The starting design is a nanobody set against a mostly helical surface of 40S ribosomal protein S12 from Euplotidae. All structures and changes in binding described here come from computation, and none has been checked by experiment.

Target: MADTEDVAALPKPEEKKQEKSILTELPKVIQKSQINDGLVHGLNEVVKALDRKEAQLCLLADDCAEDKYKVLVEAFCHQNNIPLIHVSERNKLGEWLGYFKRDEEGKIRKLRGVSSCALKEFGESTSALEYVLNYAKEEARHN

Starting nanobody: DVQLQASGGGSVQAGGSLRLSCVASQNGLFSGISGWYRQVPGSQRERVALIYRDVTLYAGSVEGRFTISRDNAKNSIYLQMNNLKPEDSAVYYCRALLSRDYWGQGTQVTVSS

Folding the sequences together gives this model.
């Protein structure tokens, strides 16, 4: 019984792994949630999901123009023990949700900012989801 | 013993008004998210109105007709209900959400057509 790694096979080069960050992994979790109809946005829908403890993760933009919206969402997440991740810009969250159009040159146009969303379903477990949930736990410890 | 005491319910004809009150037994119970919920037997409790600091939020079915308020000096929250409809009939519960979830005993609102 001969091993295929003997004389005839060259060692394969080790593939370079892409470094994970919240910016690379969160969009994957968002997309999976959307495919599973598990993502809501808008103040009333987000609050409903948080209040009923149906949300498993909440995202909130730091540049949300309405302080009352931000204050209420943060309070609900804290008081119902729902993981919260802050995203720097409404436009980033809107981009990840696909709220834009592309022109013929492929440039993003008519981007709609999103202040917050709640993820009620993640779909199948992925390494991206594990990364994002761990990130949310680390962020809660520093708050 | 921490208690929320709800009152002000009753029977009223459609188009009428009622004012609900909820008094907390200790100071600071309404410093977190507070509000009013309602329930018809056999159904899930439904959010009616929330208040947190100076932020209020209403269910769409009651917006423009109901007003929530808080009086910290009296350890109370209130729900002013105007232009009542038969579908508003329910047991109304006040809630104080802090480190623990506190609920009042409920007060019945019955709106006849």
């Amino acid at each position: 019984m001969a091993d295929t790694e003997d004389v005839a096979a060259l060692p394969k080069p080790e593939e370079k792994k892409q470094e994970k960050s919240i910016l690379t992994e969160l969009p994957k979790v968002i997309q999976k949630s959307q495919i599973n109809d598990g993502l809501v946005h808008g103040l009333n829908e987000v609050v409903k999901a948080l209040d009923r403890k149906e949300a498993q993760l909440c995202l909130l933009a730091d540049d949300c123009a309405e302080d009352k919206y931000k204050v209420l969402v943060e309070a609900f997440c804290h008081q119902n023990n729902i993981p919260l991740i802050h995203v720097s810009e409404r436009n980033k969250l809107g981009e990840w949700l696909g709220y834009f159009k592309r022109d013929e040159e492929g440039k993003i146009r008519k981007l709609r900012g999103v202040s917050s969303c709640a993820l009620k379903e993640f779909g199948e477990s992925t390494s991206a989801l594990e990364y994002v949930l761990n990130y949310a736990k680390e962020e809660a410890r520093h708050n | 013993d921490v208690q929320l005491q709800a009152s002000g319910g009753g029977s009223v004809q459609a188009g009428g008004s009622l004012r609900l009150s909820c008094v907390a037994s200790q100071n600071g119970l309404f410093s977190g998210i507070s509000g009013w919920y309602r329930q018809v037997p056999g159904s899930q409790r439904e959010r009616v109105a929330l208040i947190y600091r100076d932020v209020t939020l209403y269910a769409g079915s009651v917006e423009g007709r109901f007003t929530i308020s808080r009086d910290n000096a009296k350890n109370s929250i209130y729900l002013q209900m105007n232009n009542l409809k038969p579908e508003d009939s329910a047991v109304y519960y006040c809630r104080a959400l802090l480190s623990r979830d506190y609920w009042g005993q409920g007060t019945q609102v019955t709106v006849s057509s």

Residues are numbered sequentially along each chain, without an antibody numbering scheme. In the binder's CDR2, Leu50 touches target Phe76, Tyr52 lies against Val71 and Ala75, Arg53 meets Val71, Val55 contacts Lys68 and Leu72, and Leu57 covers Leu43, Val47 and Leu72. Ile33 in CDR1 rests on target Ala75 and Phe76, and Leu97 in CDR3 on Phe76 and Gln79. Target Asp51 takes a hydrogen bond from framework Tyr37 and forms a salt bridge with CDR3 Arg95.

Every substitution is in the binder, and each variant is compared with the parent sequence, the best design up to that point.

## Polar residues in CDR2

What does V55S/L57R/Y58E do to the starting design?

Predicted affinity decreases sharply, and the parent sequence stays. Binder Val55 and Leu57 had covered a largely hydrophobic patch around target Leu72, while Tyr58 only grazed Asn44. The variant has no reliable pose. Polar and charged groups may suit that patch poorly, but no single substitution can be blamed.

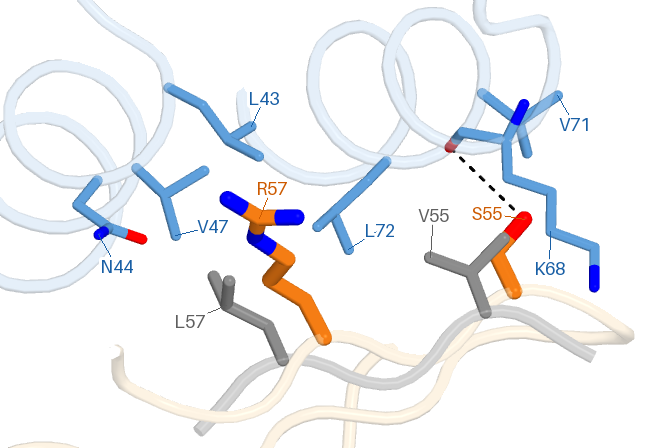
L57R and V55S near target Leu43, Val47, Lys68 and Leu72, with old side chains gray, new ones orange and target residues blue. Each close-up shows one of several predicted models, with close polar atoms joined by dashes; the text goes by what most predictions agree on, which may be fewer bonds.

## Isoleucine at 52

How does Y52I fare?

It is computed to be strongly unfavorable and is dropped. Binder Tyr52 lay against target Val71 and Ala75, and with isoleucine no convincing complex emerges. Hydrophobicity alone seems insufficient, perhaps because a short, branched side chain cannot replace the ring's reach and flat face.

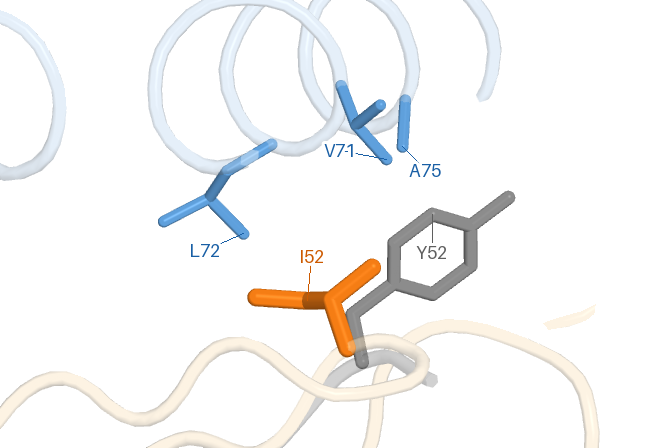
Y52I laid onto the parent's pose, beside target Val71, Leu72 and Ala75.

## Asparagine at 57

What follows from L57N?

Predicted affinity increases, and this variant becomes the parent sequence. Binder Leu57 touched target Leu43, Val47 and Leu72, whereas the similarly sized but polar asparagine keeps only Leu72. The contacts do not explain the gain.

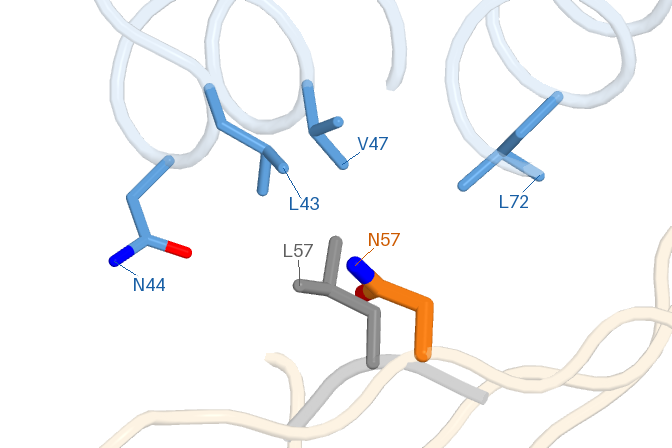
L57N with target Leu43, Asn44, Val47 and Leu72.

## Asparagine at 97

What happens when L97N is made in CDR3?

The substitution is computed to be favorable and is carried forward. Binder Leu97 leaned on target Phe76 and Gln79, but Asn97 makes no persistent contact. The leucine's packing appears dispensable, though why losing it helps is unclear.

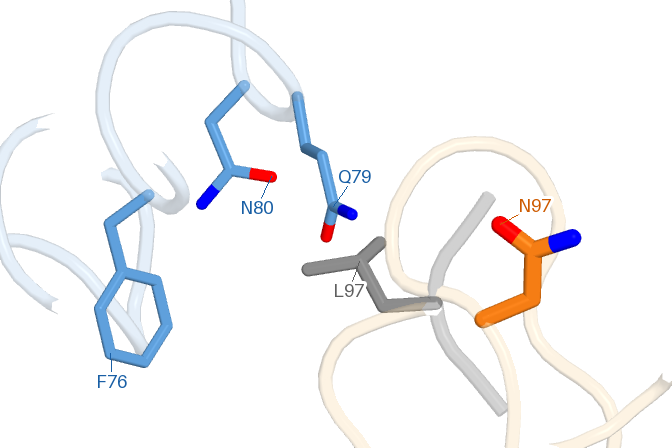
L97N near target Phe76, Gln79 and Asn80.

## Tryptophan at 55

What is the effect of V55W?

Predicted affinity falls steeply, so valine stays. In the current parent sequence, binder Val55 sits against target Lys68 and Val71. With tryptophan, the nanobody cannot be placed with confidence, possibly because the double ring is too bulky to lie against this helix.

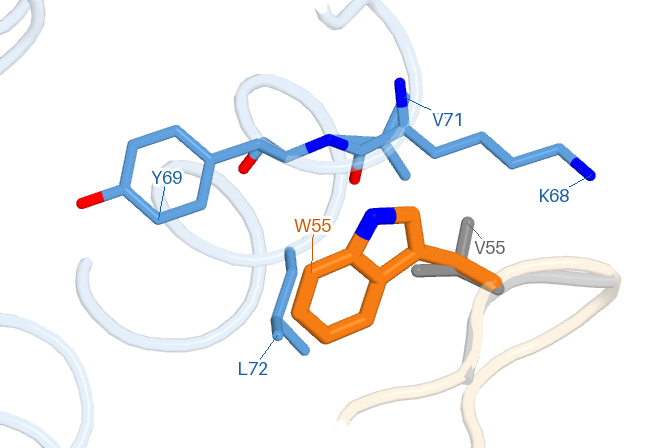
V55W overlaid on the parent's pose, with target Lys68, Tyr69, Val71 and Leu72.

## Positions 55, 57 and 99

How does V55I/N57F/S99G compare?

Predicted affinity increases, and all three substitutions enter the parent sequence. Binder Ile55 keeps valine's contacts with target Lys68 and Val71. Asn57, which by now touched Val47 and Leu72, gives way to a ring that also reaches Leu43, Asn44 and Tyr69. Position 99 has no lasting contact before or after, and binder Asn97 settles against target Gln79. The ring's broad nonpolar coverage is a plausible contributor, but it is not tested alone.

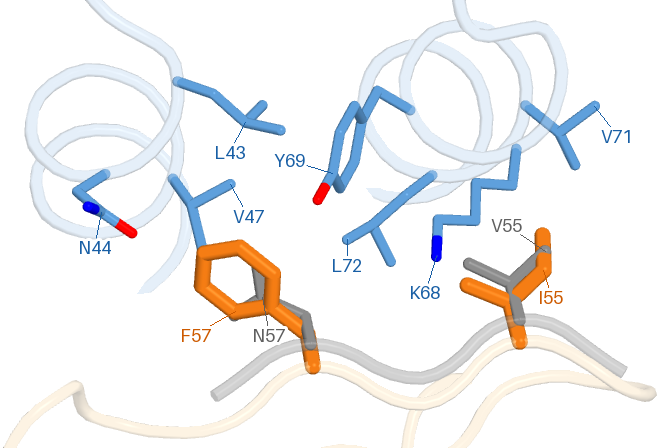
N57F and V55I among target Leu43, Asn44, Val47, Lys68, Tyr69, Val71 and Leu72.

## Valine at 33

What does I33V do in CDR1?

It is computed to be highly unfavorable, and isoleucine is retained. Both residues contact target Leu72, Ala75, Phe76 and Gln79, with a backbone hydrogen bond to Gln79. Binder Arg95 is also no longer near the like-charged target Lys53. None of this accounts for the loss, although valine, one carbon smaller, may fill the site less snugly.

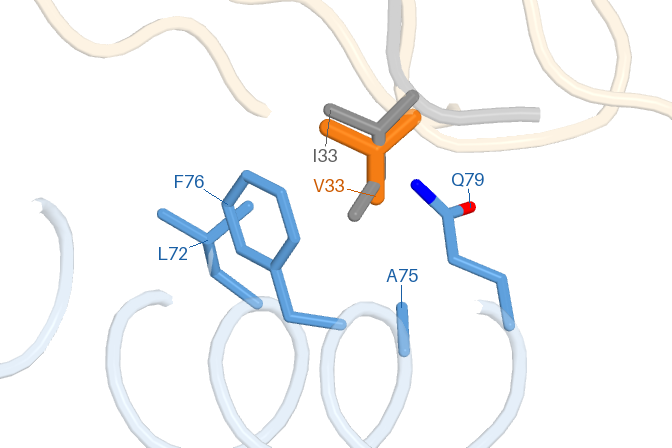
I33V against target Leu72, Ala75, Phe76 and Gln79.

## A substitution in each CDR

What comes of I33T/F57R/N97G?

A large decrease in predicted affinity rules this variant out. Binder Ile33 and Phe57 had covered the target's hydrophobic surface on either side of Leu72, and Asn97 had touched Gln79. No dependable pose remains. Making both nonpolar residues polar may be responsible, but this variant cannot separate the effects.

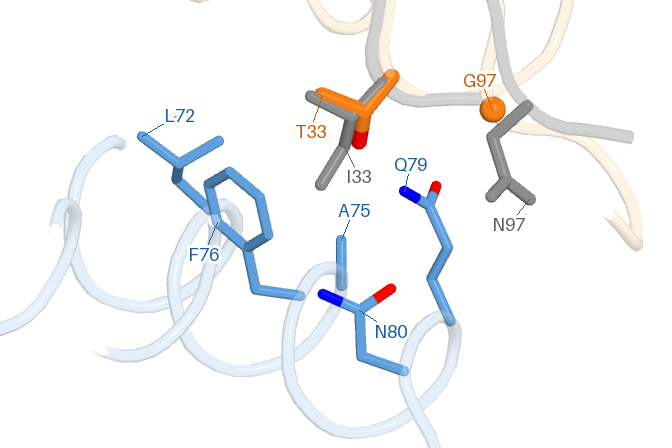
I33T and N97G laid onto the parent's pose, near target Leu72, Ala75, Phe76 and Gln79.

## Positions 55, 57 and 101

How does I55V/F57L/D101S perform?

Predicted affinity decreases, leaving the parent sequence in place. Binder Val55 adds target Leu72 to its contacts, but Leu57 keeps only Val47 and Leu72 from the ring's footprint. Ser101 gives up the salt bridge that Asp101 made with target Lys53. Elsewhere, binder Ile33 loses its hydrogen bond to Gln79, while binder Arg47 gains one to target Asn44. Reduced packing and lost charge pairing could both contribute.

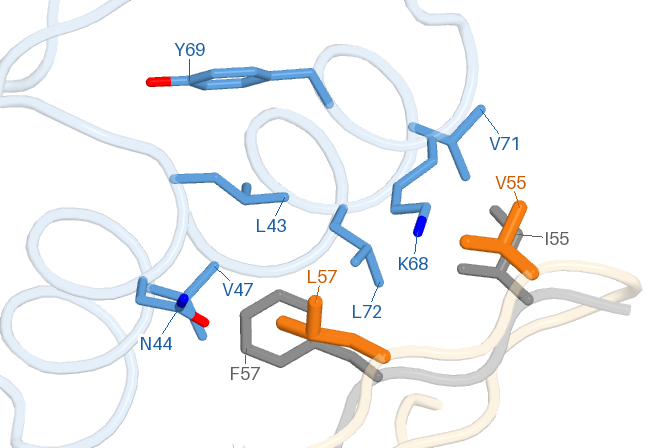
F57L and I55V with target Leu43, Val47, Lys68, Tyr69, Val71 and Leu72.

## Tyrosine at 55

What difference does I55Y make?

Predicted affinity is essentially unchanged, and Ile55 stays. Tyrosine meets the same target residues, Lys68 and Val71. Binder Leu50 gains target Leu72 and Thr56 makes a backbone hydrogen bond to Lys68, while Phe57 trades Leu43 and Val47 for Lys68. These shifts may cancel, and a single ring appears to fit here.

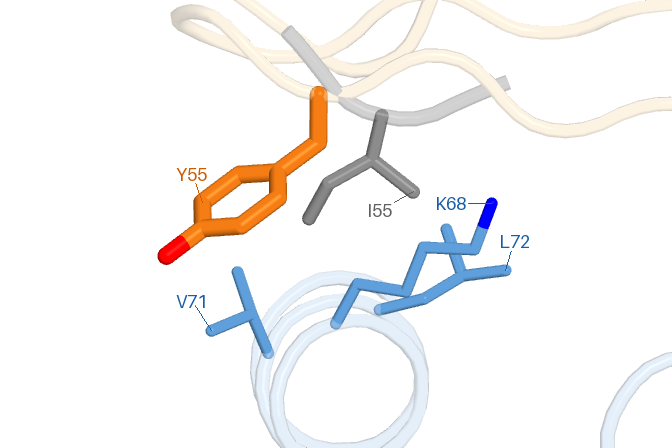
I55Y beside target Lys68, Val71 and Leu72.

## Positions 33, 55 and 57

What is the result of I33V/I55S/F57N?

The combination is computed to be very unfavorable and is discarded. Binder Val33 keeps isoleucine's contacts. Ser55 still touches target Lys68 and hydrogen-bonds to its backbone but loses Val71, and Asn57 reaches only Val47 and Leu72. Since I33V alone causes a large predicted loss, the cost of the other two is uncertain.

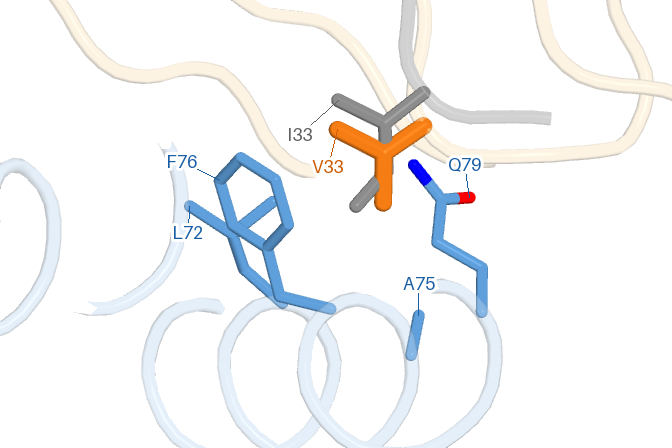
I33V with target Leu72, Ala75, Phe76 and Gln79.

## Threonine at 33

How does I33T behave on its own?

Predicted affinity drops greatly, and the substitution is not kept. The contacts of binder Ile33 with target Leu72, Ala75, Phe76 and Gln79 give way to an uncertain pose. Threonine is branched like isoleucine but smaller, and its hydroxyl probably suits this mostly nonpolar site poorly. This substitution could by itself explain the result for I33T/F57R/N97G.

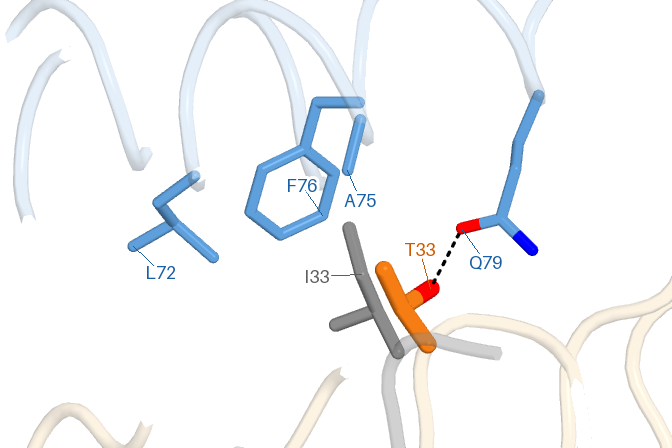
I33T superposed on the parent's pose, by target Leu72, Ala75, Phe76 and Gln79.

## Positions 50, 57 and 97

Where does L50W/F57L/N97L lead?

It is computed to be unfavorable, and the parent sequence stands. Binder Trp50 extends from target Phe76 to Val47 and Asp51, Leu97 regains Phe76, and Thr56 forms a backbone hydrogen bond to Lys68. However, Leu57 holds only Tyr69 and Leu72, and binder Ile33 stops packing against Leu72 and Gln79. The added bulk may disturb the fit around Ile33, though the substitutions' shares are unknown.

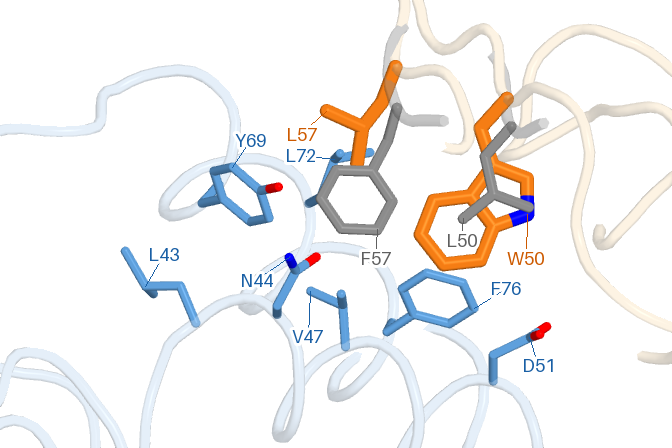
F57L and L50W near target Leu43, Val47, Asp51, Tyr69, Leu72 and Phe76.

## Positions 32, 57 and 95

What does G32N/F57S/R95I produce?

Predicted affinity decreases markedly, and the variant is set aside. The nanobody adopts a different pose. Binder position 32 grazes target Tyr69 instead of Gln79, Ser57 only brushes Val71 and Ala75, and Ile95 lies against Lys68, without the salt bridge to Asp51. Removing both the ring and the charge pair may leave too little to hold the original orientation.

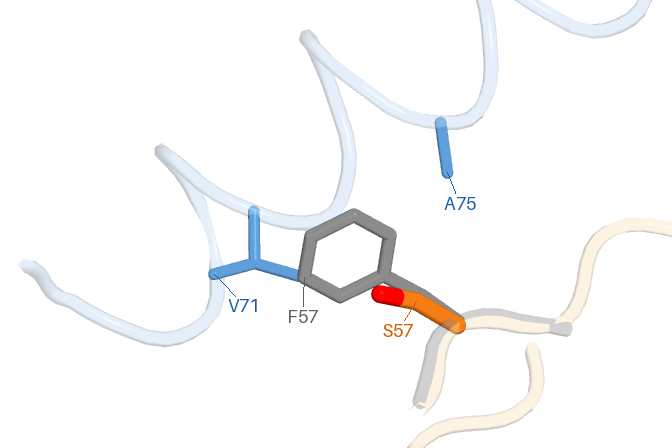
F57S with the parent laid onto the new pose, near target Val71 and Ala75.

## Aspartate at 33

What is the outcome of I33D?

It is computed to be severely unfavorable and is not adopted. No credible pose is found once aspartate replaces binder Ile33. A carboxylate against target Leu72, Ala75 and Phe76 would probably shed water without finding a compensating charge.

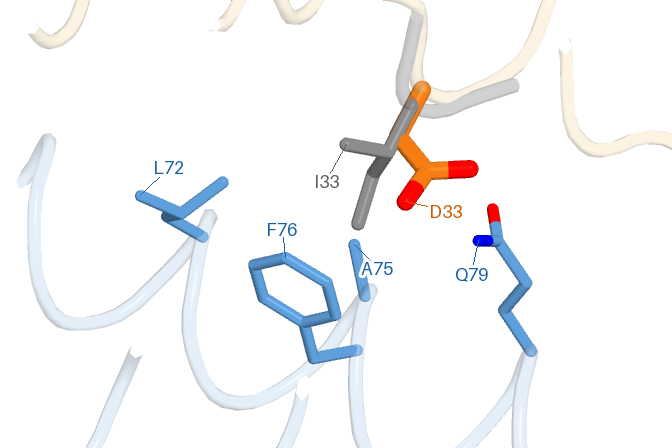
I33D placed on the parent's pose, with target Leu72, Ala75, Phe76 and Gln79.

## What the target wants

The best design is the starting nanobody with V55I/L57F/L97N/S99G. Its predicted affinity is far higher than at the start, and its interface is modelled with confidence.

Final nanobody: DVQLQASGGGSVQAGGSLRLSCVASQNGLFSGISGWYRQVPGSQRERVALIYRDITFYAGSVEGRFTISRDNAKNSIYLQMNNLKPEDSAVYYCRANLGRDYWGQGTQVTVSS

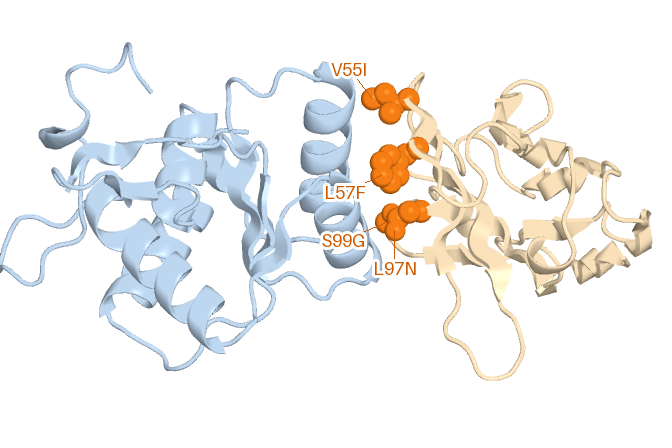
The final complex, with the target pale blue, the binder pale orange and side chains that differ from the start as orange spheres.

The predictions favor closely fitted nonpolar side chains over the target's helical surface. Binder position 33 needs isoleucine against Leu72, Ala75 and Phe76, with valine, threonine and aspartate all computed to be far worse. Position 52 prefers tyrosine to isoleucine over Val71 and Ala75. Position 55 accepts isoleucine or tyrosine beside Lys68 and Val71, but tryptophan is best avoided.

At binder position 57, the best design spreads phenylalanine from target Leu43 to Leu72, although that substitution is never isolated. Asparagine outperforms leucine both there and at 97, so more hydrophobic contact is not automatically favored. Arginine and serine at 57 appear only in unfavorable combinations.

Around this core, binder Tyr37 and Arg95 engage target Asp51, binder Asp101 pairs with target Lys53, and binder Gln44 hydrogen-bonds to target Arg52. None is tested alone, but both variants that remove a salt bridge lose predicted affinity, so keeping these charge pairs is the safer choice.